# Designing a nanobody against TrmB

The target is the sugar-specific transcriptional regulator TrmB from Haloferacales.

Target sequence, possibly a single domain: MQQTVPTIEVPGELNSPAAKLVYLYLTTHDGASITDLQDGLEMKKISLYSILGTLSKRGFVRQDEERYHIAN

Starting nanobody, numbered sequentially rather than by an antibody scheme: QVQLQESGGGLVAAGGSLRLSCAASGNISGLIRMGWYRQAPGKERELVASIFSDGDTYYADSVKGRFTISRDNAKNTVYLAMASLKPEDTAVYYCAALLRVPTGRGSRRGELVEYWGQGTQVTVSS

Computed backbone of the complex, before any changes:
Amino acid sequence: MQQTVPTIEVPGELNSPAAKLVYLYLTTHDGASITDLQDGLEMKKISLYSILGTLSKRGFVRQDEERYHIAN
Amino acid sequence: QVQLQESGGGLVAAGGSLRLSCAASGNISGLIRMGWYRQAPGKERELVASIFSDGDTYYADSVKGRFTISRDNAKNTVYLAMASLKPEDTAVYYCAALLRVPTGRGSRRGELVEYWGQGTQVTVSS
């Protein structure tokens, strides 16, 4: 899928800069694995799994095997 | 389901050492990491150390250089070797395991589920 210049919306209730970055990455890269997120955001796995857990519980992110996507 | 059993807590003098153990039983398919949290009276639970299934480790700044997490893959057991203990290390220590669990039979979709042990008390006397 070729990306165009999208209108990117970060949910306002995401107060953490790190959570916003993870969400933005997932919107602009059509999903990602944990390794993709580590490399792309230079974040540690311990932080990424915490953020992804929160995003998933709040319905912003879904998981397909080892890849994470924006929900919907 | 996963069950976690901690052991090895107790009373120790400042400067001393202690080793905690956490044995995991049940279906550990999808295990991402195991680790240790602690909660002192009146404080929030905080992450102490984690070991990921690929061997990567994480330590809180307050314990770096003093604590070592390790895993015995054959027994599905993780250990926390604690050295140079300080009174501020006094807390209930909880084992936790993070797993990726399928949301349904045969589903490729999953969720992150964290399991907790009952906790073991560590008391460091001054």
């Amino acid at each position: 899928m070729q990306q165009t210049v999208p209108t990117i919306e970060v949910p306002g209730e995401l107060n953490s800069p790190a959570a916003k970055l993870v969400y933005l990455y997932l919107t602009t890269h059509d999903g990602a694995s944990i390794t993709d997120l580590q490399d792309g955001l230079e974040m540690k796995k311990i932080s990424l799994y915490s953020i992804l857990g929160t995003l998933s519980k709040r319905g912003f992110v879904r998981q397909d095997e080892e890849r994470y996507h924006i929900a919907n | 389901q996963v069950q976690l059993q901690e052991s090895g807590g107790g009373l120790v003098a400042a400067g001393g050492s202690l080793r905690l153990s956490c044995a995991a039983s049940g279906n550990i398919s999808g295990l991402i990491r195991m680790g240790w949290y602690r909660q002192a009276p009146g404080k929030e639970r905080e992450l102490v150390a984690s070991i990921f299934s690929d061997g990567d480790t994480y330590y809180a700044d307050s314990v770096k250089g003093r604590f070592t997490i390790s895993r015995d893959n054959a027994k599905n057991t993780v250990y926390l070797a604690m050295a140079s203990l300080k009174p501020e290390d006094t807390a209930v220590y909880y084992c936790a395991a993070l797993l990726r669990v399928p949301t349904g039979r045969g589903s490729r979709r999953g969720e992150l589920v964290e399991y907790w042990g009952q906790g073991t008390q560590v008391t460091v006397s001054s």

All structures and effects on binding described here are computed predictions, not laboratory measurements.

## The charged contacts of CDR2 and CDR3

Step 1 changes the binder's D to P at position 56 and R to M at position 108. Computed binding goes down sharply. In the starting design, our first reference, D56 in CDR2 forms a salt bridge with target K45, and R108 in CDR3 forms another with target D64. Neither replacement is charged, which may explain why the variant cannot be placed reliably on the target.

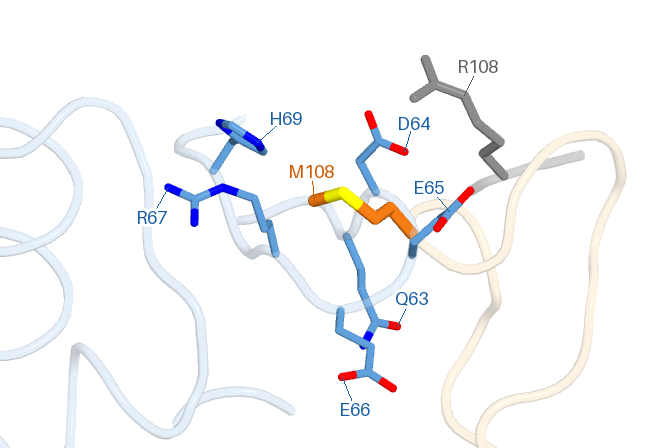
R to M at position 108, overlaid on the reference pose near target Q63 to R67 and H69, with the old side chain gray, the new one orange and target residues blue. Dashes in these pictures mark polar contacts in a single prediction; the description keeps to bonds found in a majority of the models.

Step 2 mutates three neighbours in CDR3: R to S at position 108, R to P at position 109 and G to P at position 110. The modelled interface deteriorates. The binder adopts a different pose in which none of the three keeps a stable contact. Previously, R108 and G110 made backbone hydrogen bonds with target E65 and Q63. Proline has no amide hydrogen and restricts the backbone, so it plausibly disrupts this pairing.

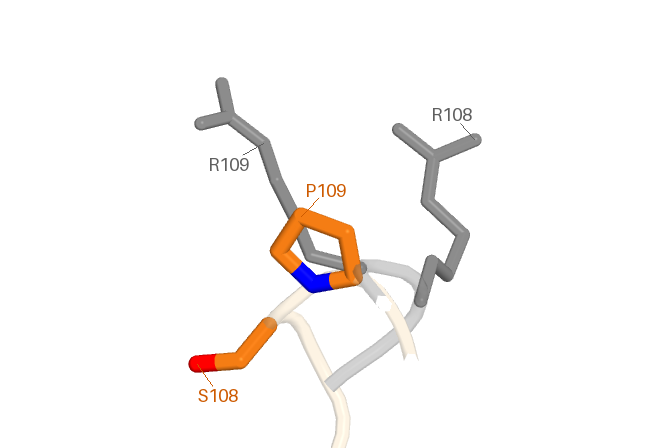
R to S at position 108 and R to P at position 109, with the old binder overlaid on the new pose and no target residue near enough to draw.

Step 3 combines Y to F at position 58 with R to S at position 100. The predicted effect is strongly negative, and no dependable pose emerges. Binder Y58 rests against target I46, while R100 reaches target Q63, E65 and E66. Phenylalanine keeps the ring, but serine gives up arginine's reach and its salt bridge to E66. Either mutation could be responsible.

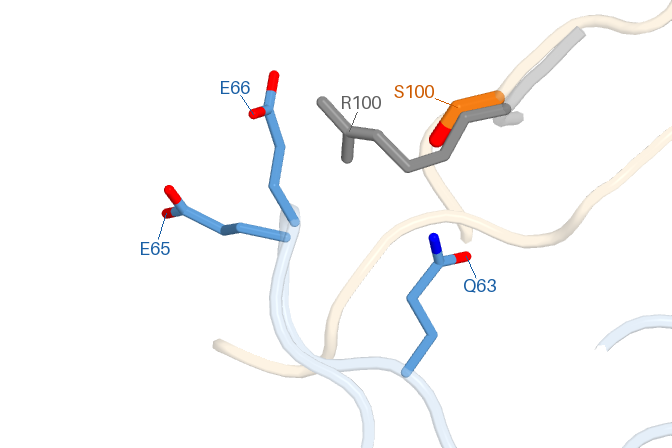
R to S at position 100, overlaid on the reference pose beside target Q63, E65 and E66.

Step 4 introduces I to Y at position 32, R to I at position 100 and R to H at position 108. This variant is predicted to bind far worse. I32 in CDR1 lies against target Y49, where tyrosine would need more room. Both arginines that pair with the target's acidic stretch, D64 to E66, also disappear. With the new pose uncertain, crowding and lost charge both remain possible causes.

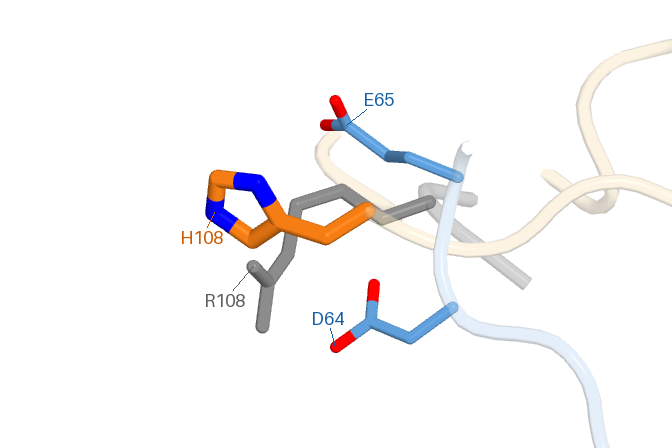
R to H at position 108, overlaid on the reference pose beside target D64 and E65.

Step 5 makes R to L at position 33, D to E at position 56 and E to R at position 111. The modelled interface deteriorates severely, leaving no clear pose. In the reference, binder R33 touches target I46, and E111 has a backbone hydrogen bond to target Q63. Glutamate at 56 keeps the charge facing target K45 but adds length, while position 111 reverses its charge. Their effects cannot be separated.

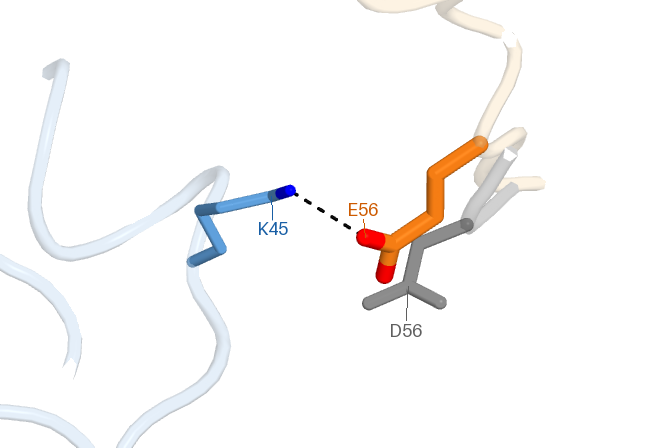
D to E at position 56, shown with target K45.

## CDR3 along the target's strand

Step 6 changes T to I at position 103 and R to E at position 109. Computed binding goes up, and this design becomes the reference. Binder R109 had placed a positive charge beside target R62. Glutamate only grazes target R62, Q63 and D64, so relief of repulsion is a likelier explanation than a strong new contact. Binder R100 also gains a hydrogen bond to Q63. Position 103 has no persistent contact before or after, although an indirect contribution is possible.

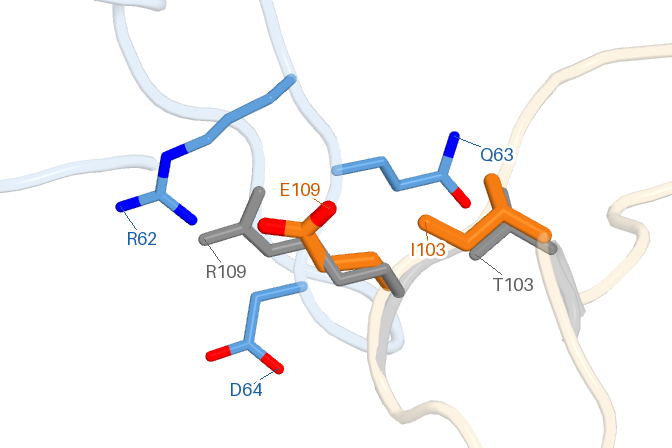
R to E at position 109 and T to I at position 103, with target R62, Q63 and D64.

Step 7 pairs L to G at position 98 with G to L at position 110. The predicted effect is heavily negative, with no trustworthy placement. Glycine removes the CDR3 side chain that lies against target Y49. Leucine adds bulk where the binder's backbone pairs with target Q63, but this step cannot show whether that bulk matters.

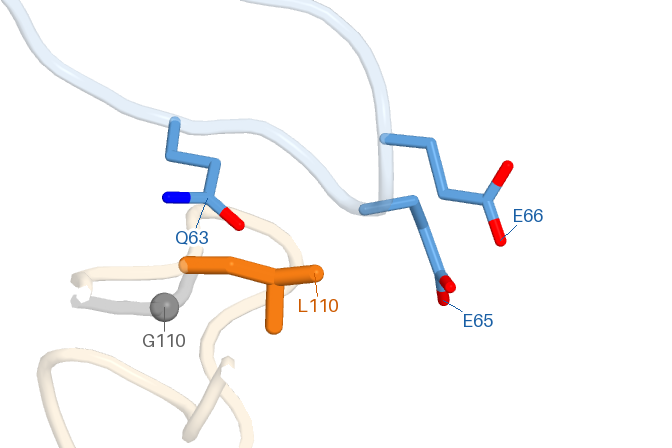
G to L at position 110, overlaid on the reference pose near target Q63, E65 and E66.

Step 8 brings R to I at position 100, R to L at position 108 and G to P at position 110. Computed binding goes down steeply, and the pose is unresolved. In the reference, R108 forms salt bridges with target D64 and E65, while R100 and G110 hydrogen-bond to target Q63. Two hydrocarbon side chains and a proline probably suit this polar edge poorly.

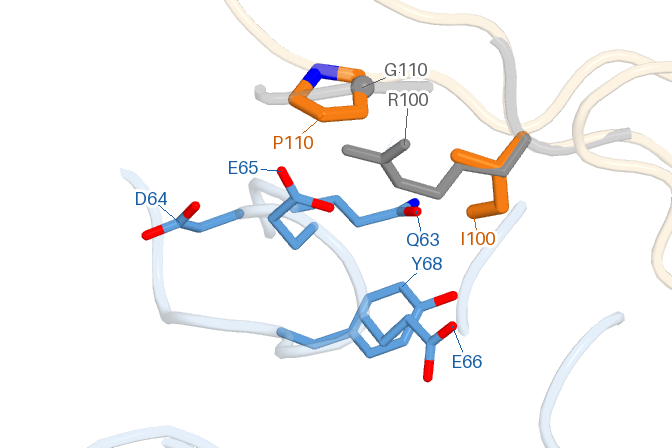
R to I at position 100 and G to P at position 110, overlaid on the reference pose near target Q63 to E66 and Y68.

Step 9 changes G to S at position 104 and G to S at position 110. The modelled interface improves, and both mutations enter the reference. S110 keeps the backbone bond to target Q63 and now also nestles against that residue, whereas position 104 still has no lasting contact.

Other contacts shift too. Binder I103 meets target R62, E109 hydrogen-bonds to target H69, and L112 reaches target G53. In exchange, the binder loses R33's packing against I46, R100's hydrogen bond to Q63 and R108's backbone bond to E65. Replacing flexible glycines may settle CDR3 into a better-fitting shape, though neither serine is tested alone.

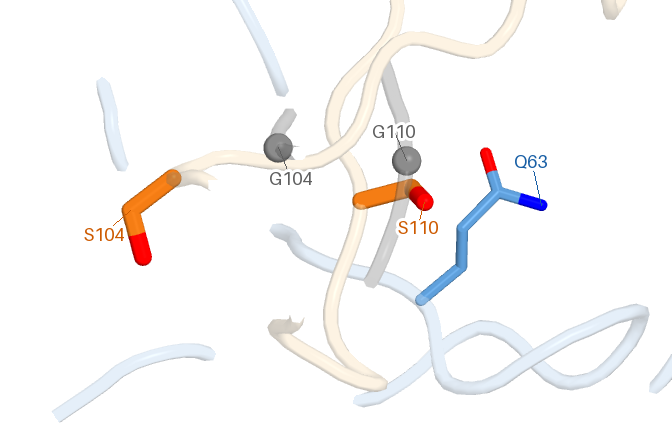
G to S at positions 110 and 104, shown with target Q63.

## The contacts around K45, I46 and Y49

Step 10 makes F to L at position 52 and D to Q at position 56. The design is predicted to bind much worse and has no convincing pose. Binder F52 spans K45, I46 and Y49 on the target's helical surface, while D56 pairs with the lysine's charge. Leucine offers less surface and glutamine is neutral, so both interactions may suffer.

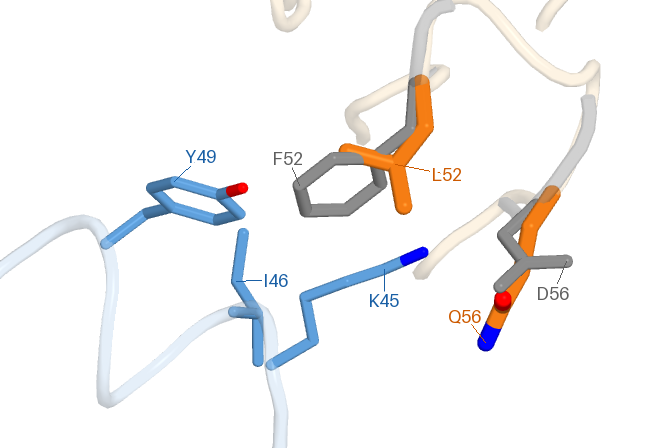
F to L at position 52 and D to Q at position 56, overlaid on the reference pose with target K45, I46 and Y49.

Step 11 combines F to Y at position 52, D to E at position 56 and E to H at position 109. Computed binding goes far down, with no settled pose. The CDR2 mutations preserve the ring and charge facing target K45, so a tight geometric requirement is one interpretation. However, histidine also removes the acid that, in this reference, forms a salt bridge with target R62 and a hydrogen bond with target H69.

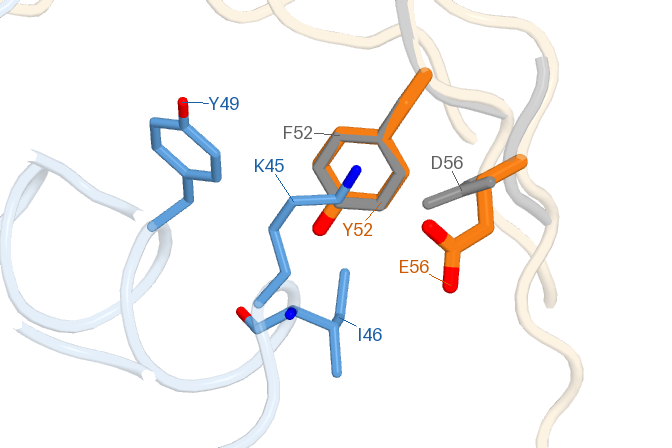
F to Y at position 52 and D to E at position 56, overlaid on the reference pose with target K45, I46 and Y49.

Step 12 introduces I to W at position 32, S to L at position 50 and E to Q at position 111. The modelled interface deteriorates greatly. Binder I32 sits against target Y49, S50 just brushes target I46, and E111 skims target S56 and Q63. Larger side chains at 32 and 50 could crowd the helix, but there is no reliable pose to confirm it.

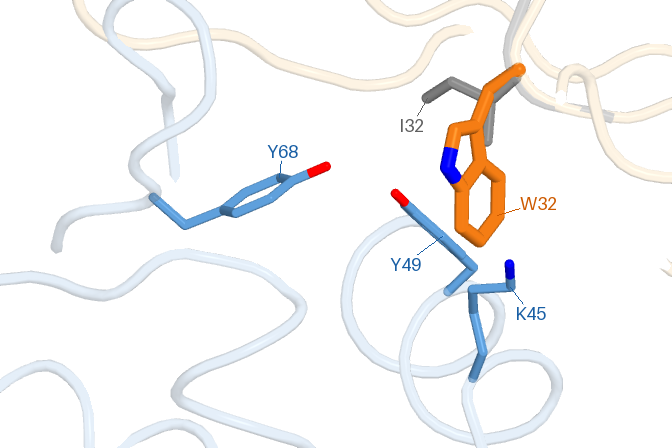
I to W at position 32, overlaid on the reference pose near target K45, Y49 and Y68.

Step 13 changes D to E at position 54, Y to P at position 58 and L to V at position 112. The predicted effect is strongly negative, and placement becomes uncertain. D54 supplies a salt bridge to target K45, Y58 covers target I46, and L112 fits among target L52, G53, S56 and Y68. A longer acid, a missing ring and a shorter hydrophobic side chain could each loosen the fit.

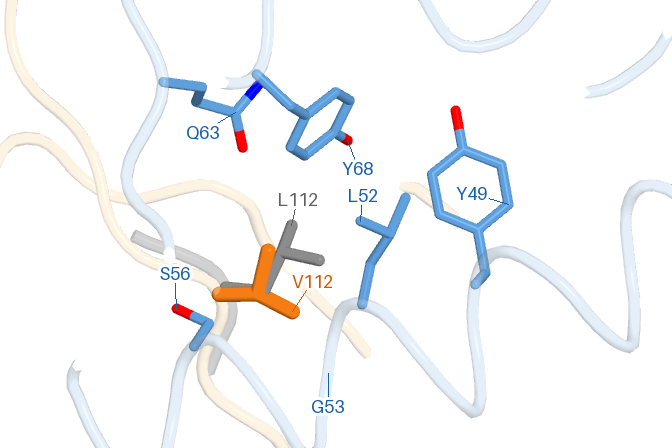
L to V at position 112, overlaid on the reference pose among target Y49, L52, G53, S56, Q63 and Y68.

Step 14 pairs F to L at position 52 with Y to F at position 58. The variant is predicted to bind far worse. L52 in the binder still touches target K45 and Y49 but loses I46, while F58 keeps its own contact with I46. Reduced coverage of that isoleucine may matter, as may the missing hydroxyl, but the contacts do not fully explain so large a decline.

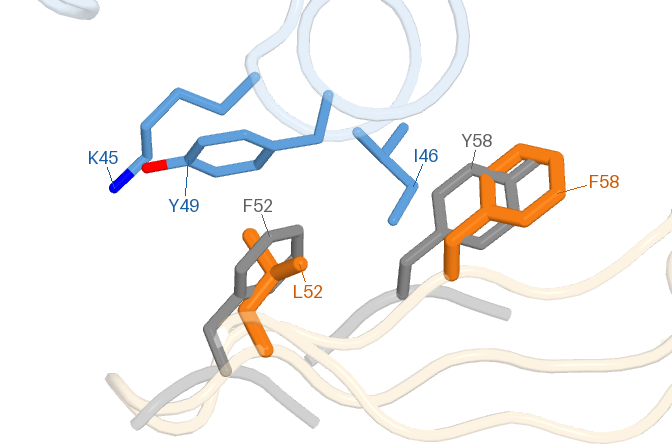
F to L at position 52 and Y to F at position 58, with target K45, I46 and Y49.

## The surface from Y49 to Q63

Step 15 makes R to L at position 33, R to G at position 100 and S to R at position 110. Computed binding goes up sharply, and all three mutations join the reference. R33 in CDR1 had only fleeting contact with target I46 and Y49, whereas leucine packs against Y49, a natural hydrophobic partner. G100 loses arginine's hydrogen bond to the backbone of target E65 and scarcely reaches Q63. R110 retains serine's backbone bond and packing with Q63.

Better packing on Y49 is a plausible cause, and R110 may offset the charge lost at 100, but no mutation is isolated. Context evidently matters: the same leucine appears in step 5, and R100 is replaced in steps 3, 4 and 8, all with negative predicted effects.

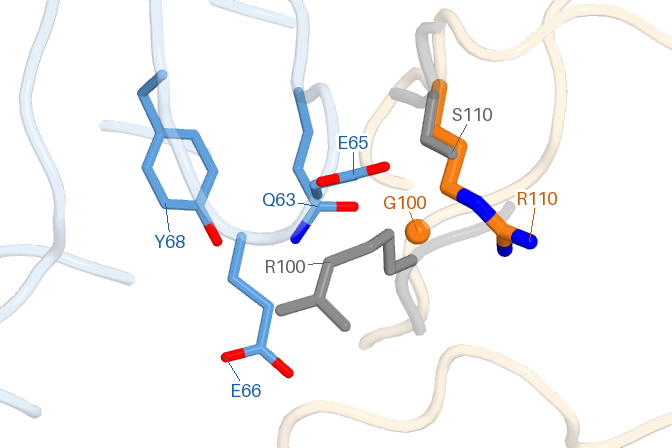
S to R at position 110 and R to G at position 100, with target Q63, E65, E66 and Y68.

Step 16 brings S to D at position 50, Y to H at position 58 and L to Y at position 112. The modelled interface deteriorates severely, and no pose stands out. The CDR2 mutations put a charge and a more polar ring near the target's hydrophobic I46. Binder L112 is surrounded by target L52, G53, S56, Q63 and Y68, a site that may be too small for tyrosine.

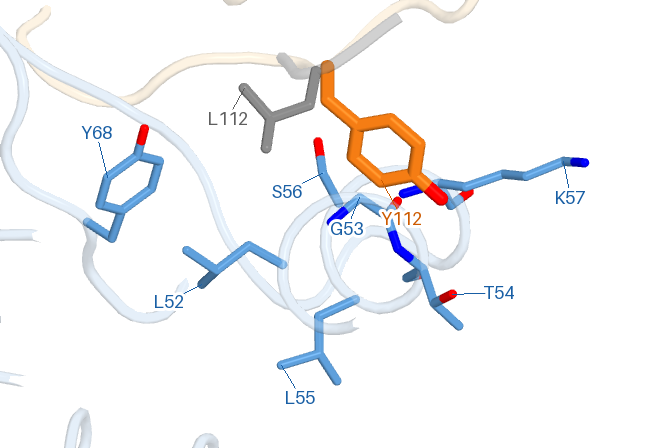
L to Y at position 112, overlaid on the reference pose beside target L52 to K57 and Y68.

Step 17 combines F to E at position 52, G to Q at position 100 and L to Y at position 112. The predicted effect is strongly negative, again without a dependable pose. Glutamate might attract target K45, but it sacrifices the ring covering I46 and Y49. Glutamine adds a side chain near target Q63, and tyrosine repeats the possible crowding at 112.

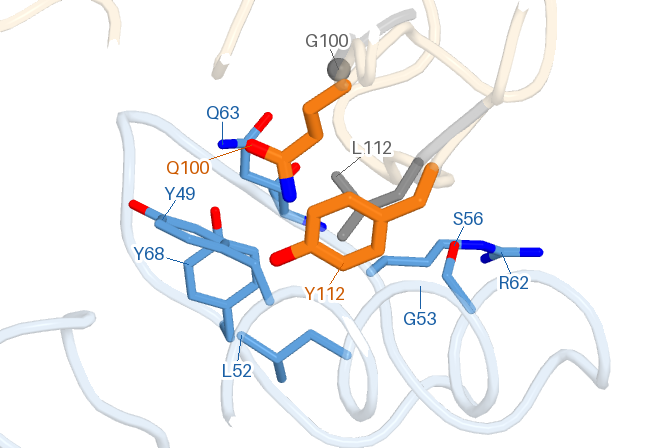
L to Y at position 112 and G to Q at position 100, overlaid on the reference pose with target Y49, L52, G53, S56, R62, Q63 and Y68.

## The whole interface

The best design is that of step 15, which is predicted to bind far better than the start. It carries I103 and E109 from step 6, S104 from step 9, and L33, G100 and R110 from step 15.

Final sequence: QVQLQESGGGLVAAGGSLRLSCAASGNISGLILMGWYRQAPGKERELVASIFSDGDTYYADSVKGRFTISRDNAKNTVYLAMASLKPEDTAVYYCAALLGVPISRGSRERELVEYWGQGTQVTVSS

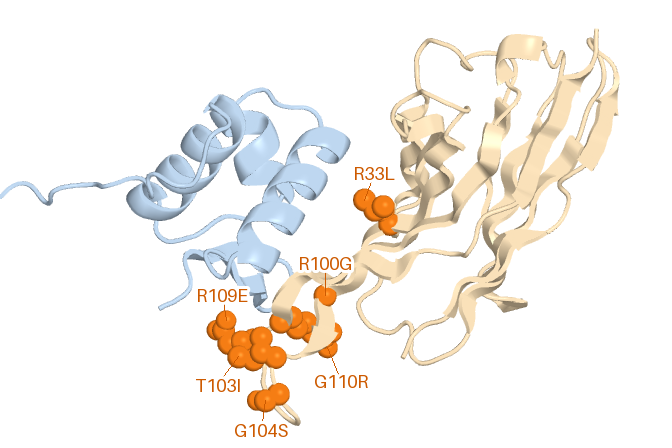
The final complex, with the target pale blue, the binder pale orange and side chains that differ from the start as orange spheres.

On the target's helical surface, the predictions favor close hydrophobic packing. Binder I32, L33 and L98 meet Y49, framework L47 and CDR2 Y58 cover I46, and the ring of F52 spans both. Short acids at binder positions 54 and 56 pair with target K45, while leucine at 112 fills the site between target L52, S56 and Y68.

Along the target's strand, they favor arginine at binder position 108 facing D64 and E65, and a backbone at 110 that can hydrogen-bond to Q63, as glycine, serine and arginine all do. Binder I103 rests against target R62. At 109, the better designs carry glutamate, which ends up hydrogen-bonded to target H69, although close to the like charge of D64.

The predictions argue against prolines in these contact segments, losing the charge at 56 or 108, replacing F52 or Y58, enlarging 32 or 50, and resizing L112. Because every step changes several residues, each of these warnings rests on combinations of mutations rather than on a single one.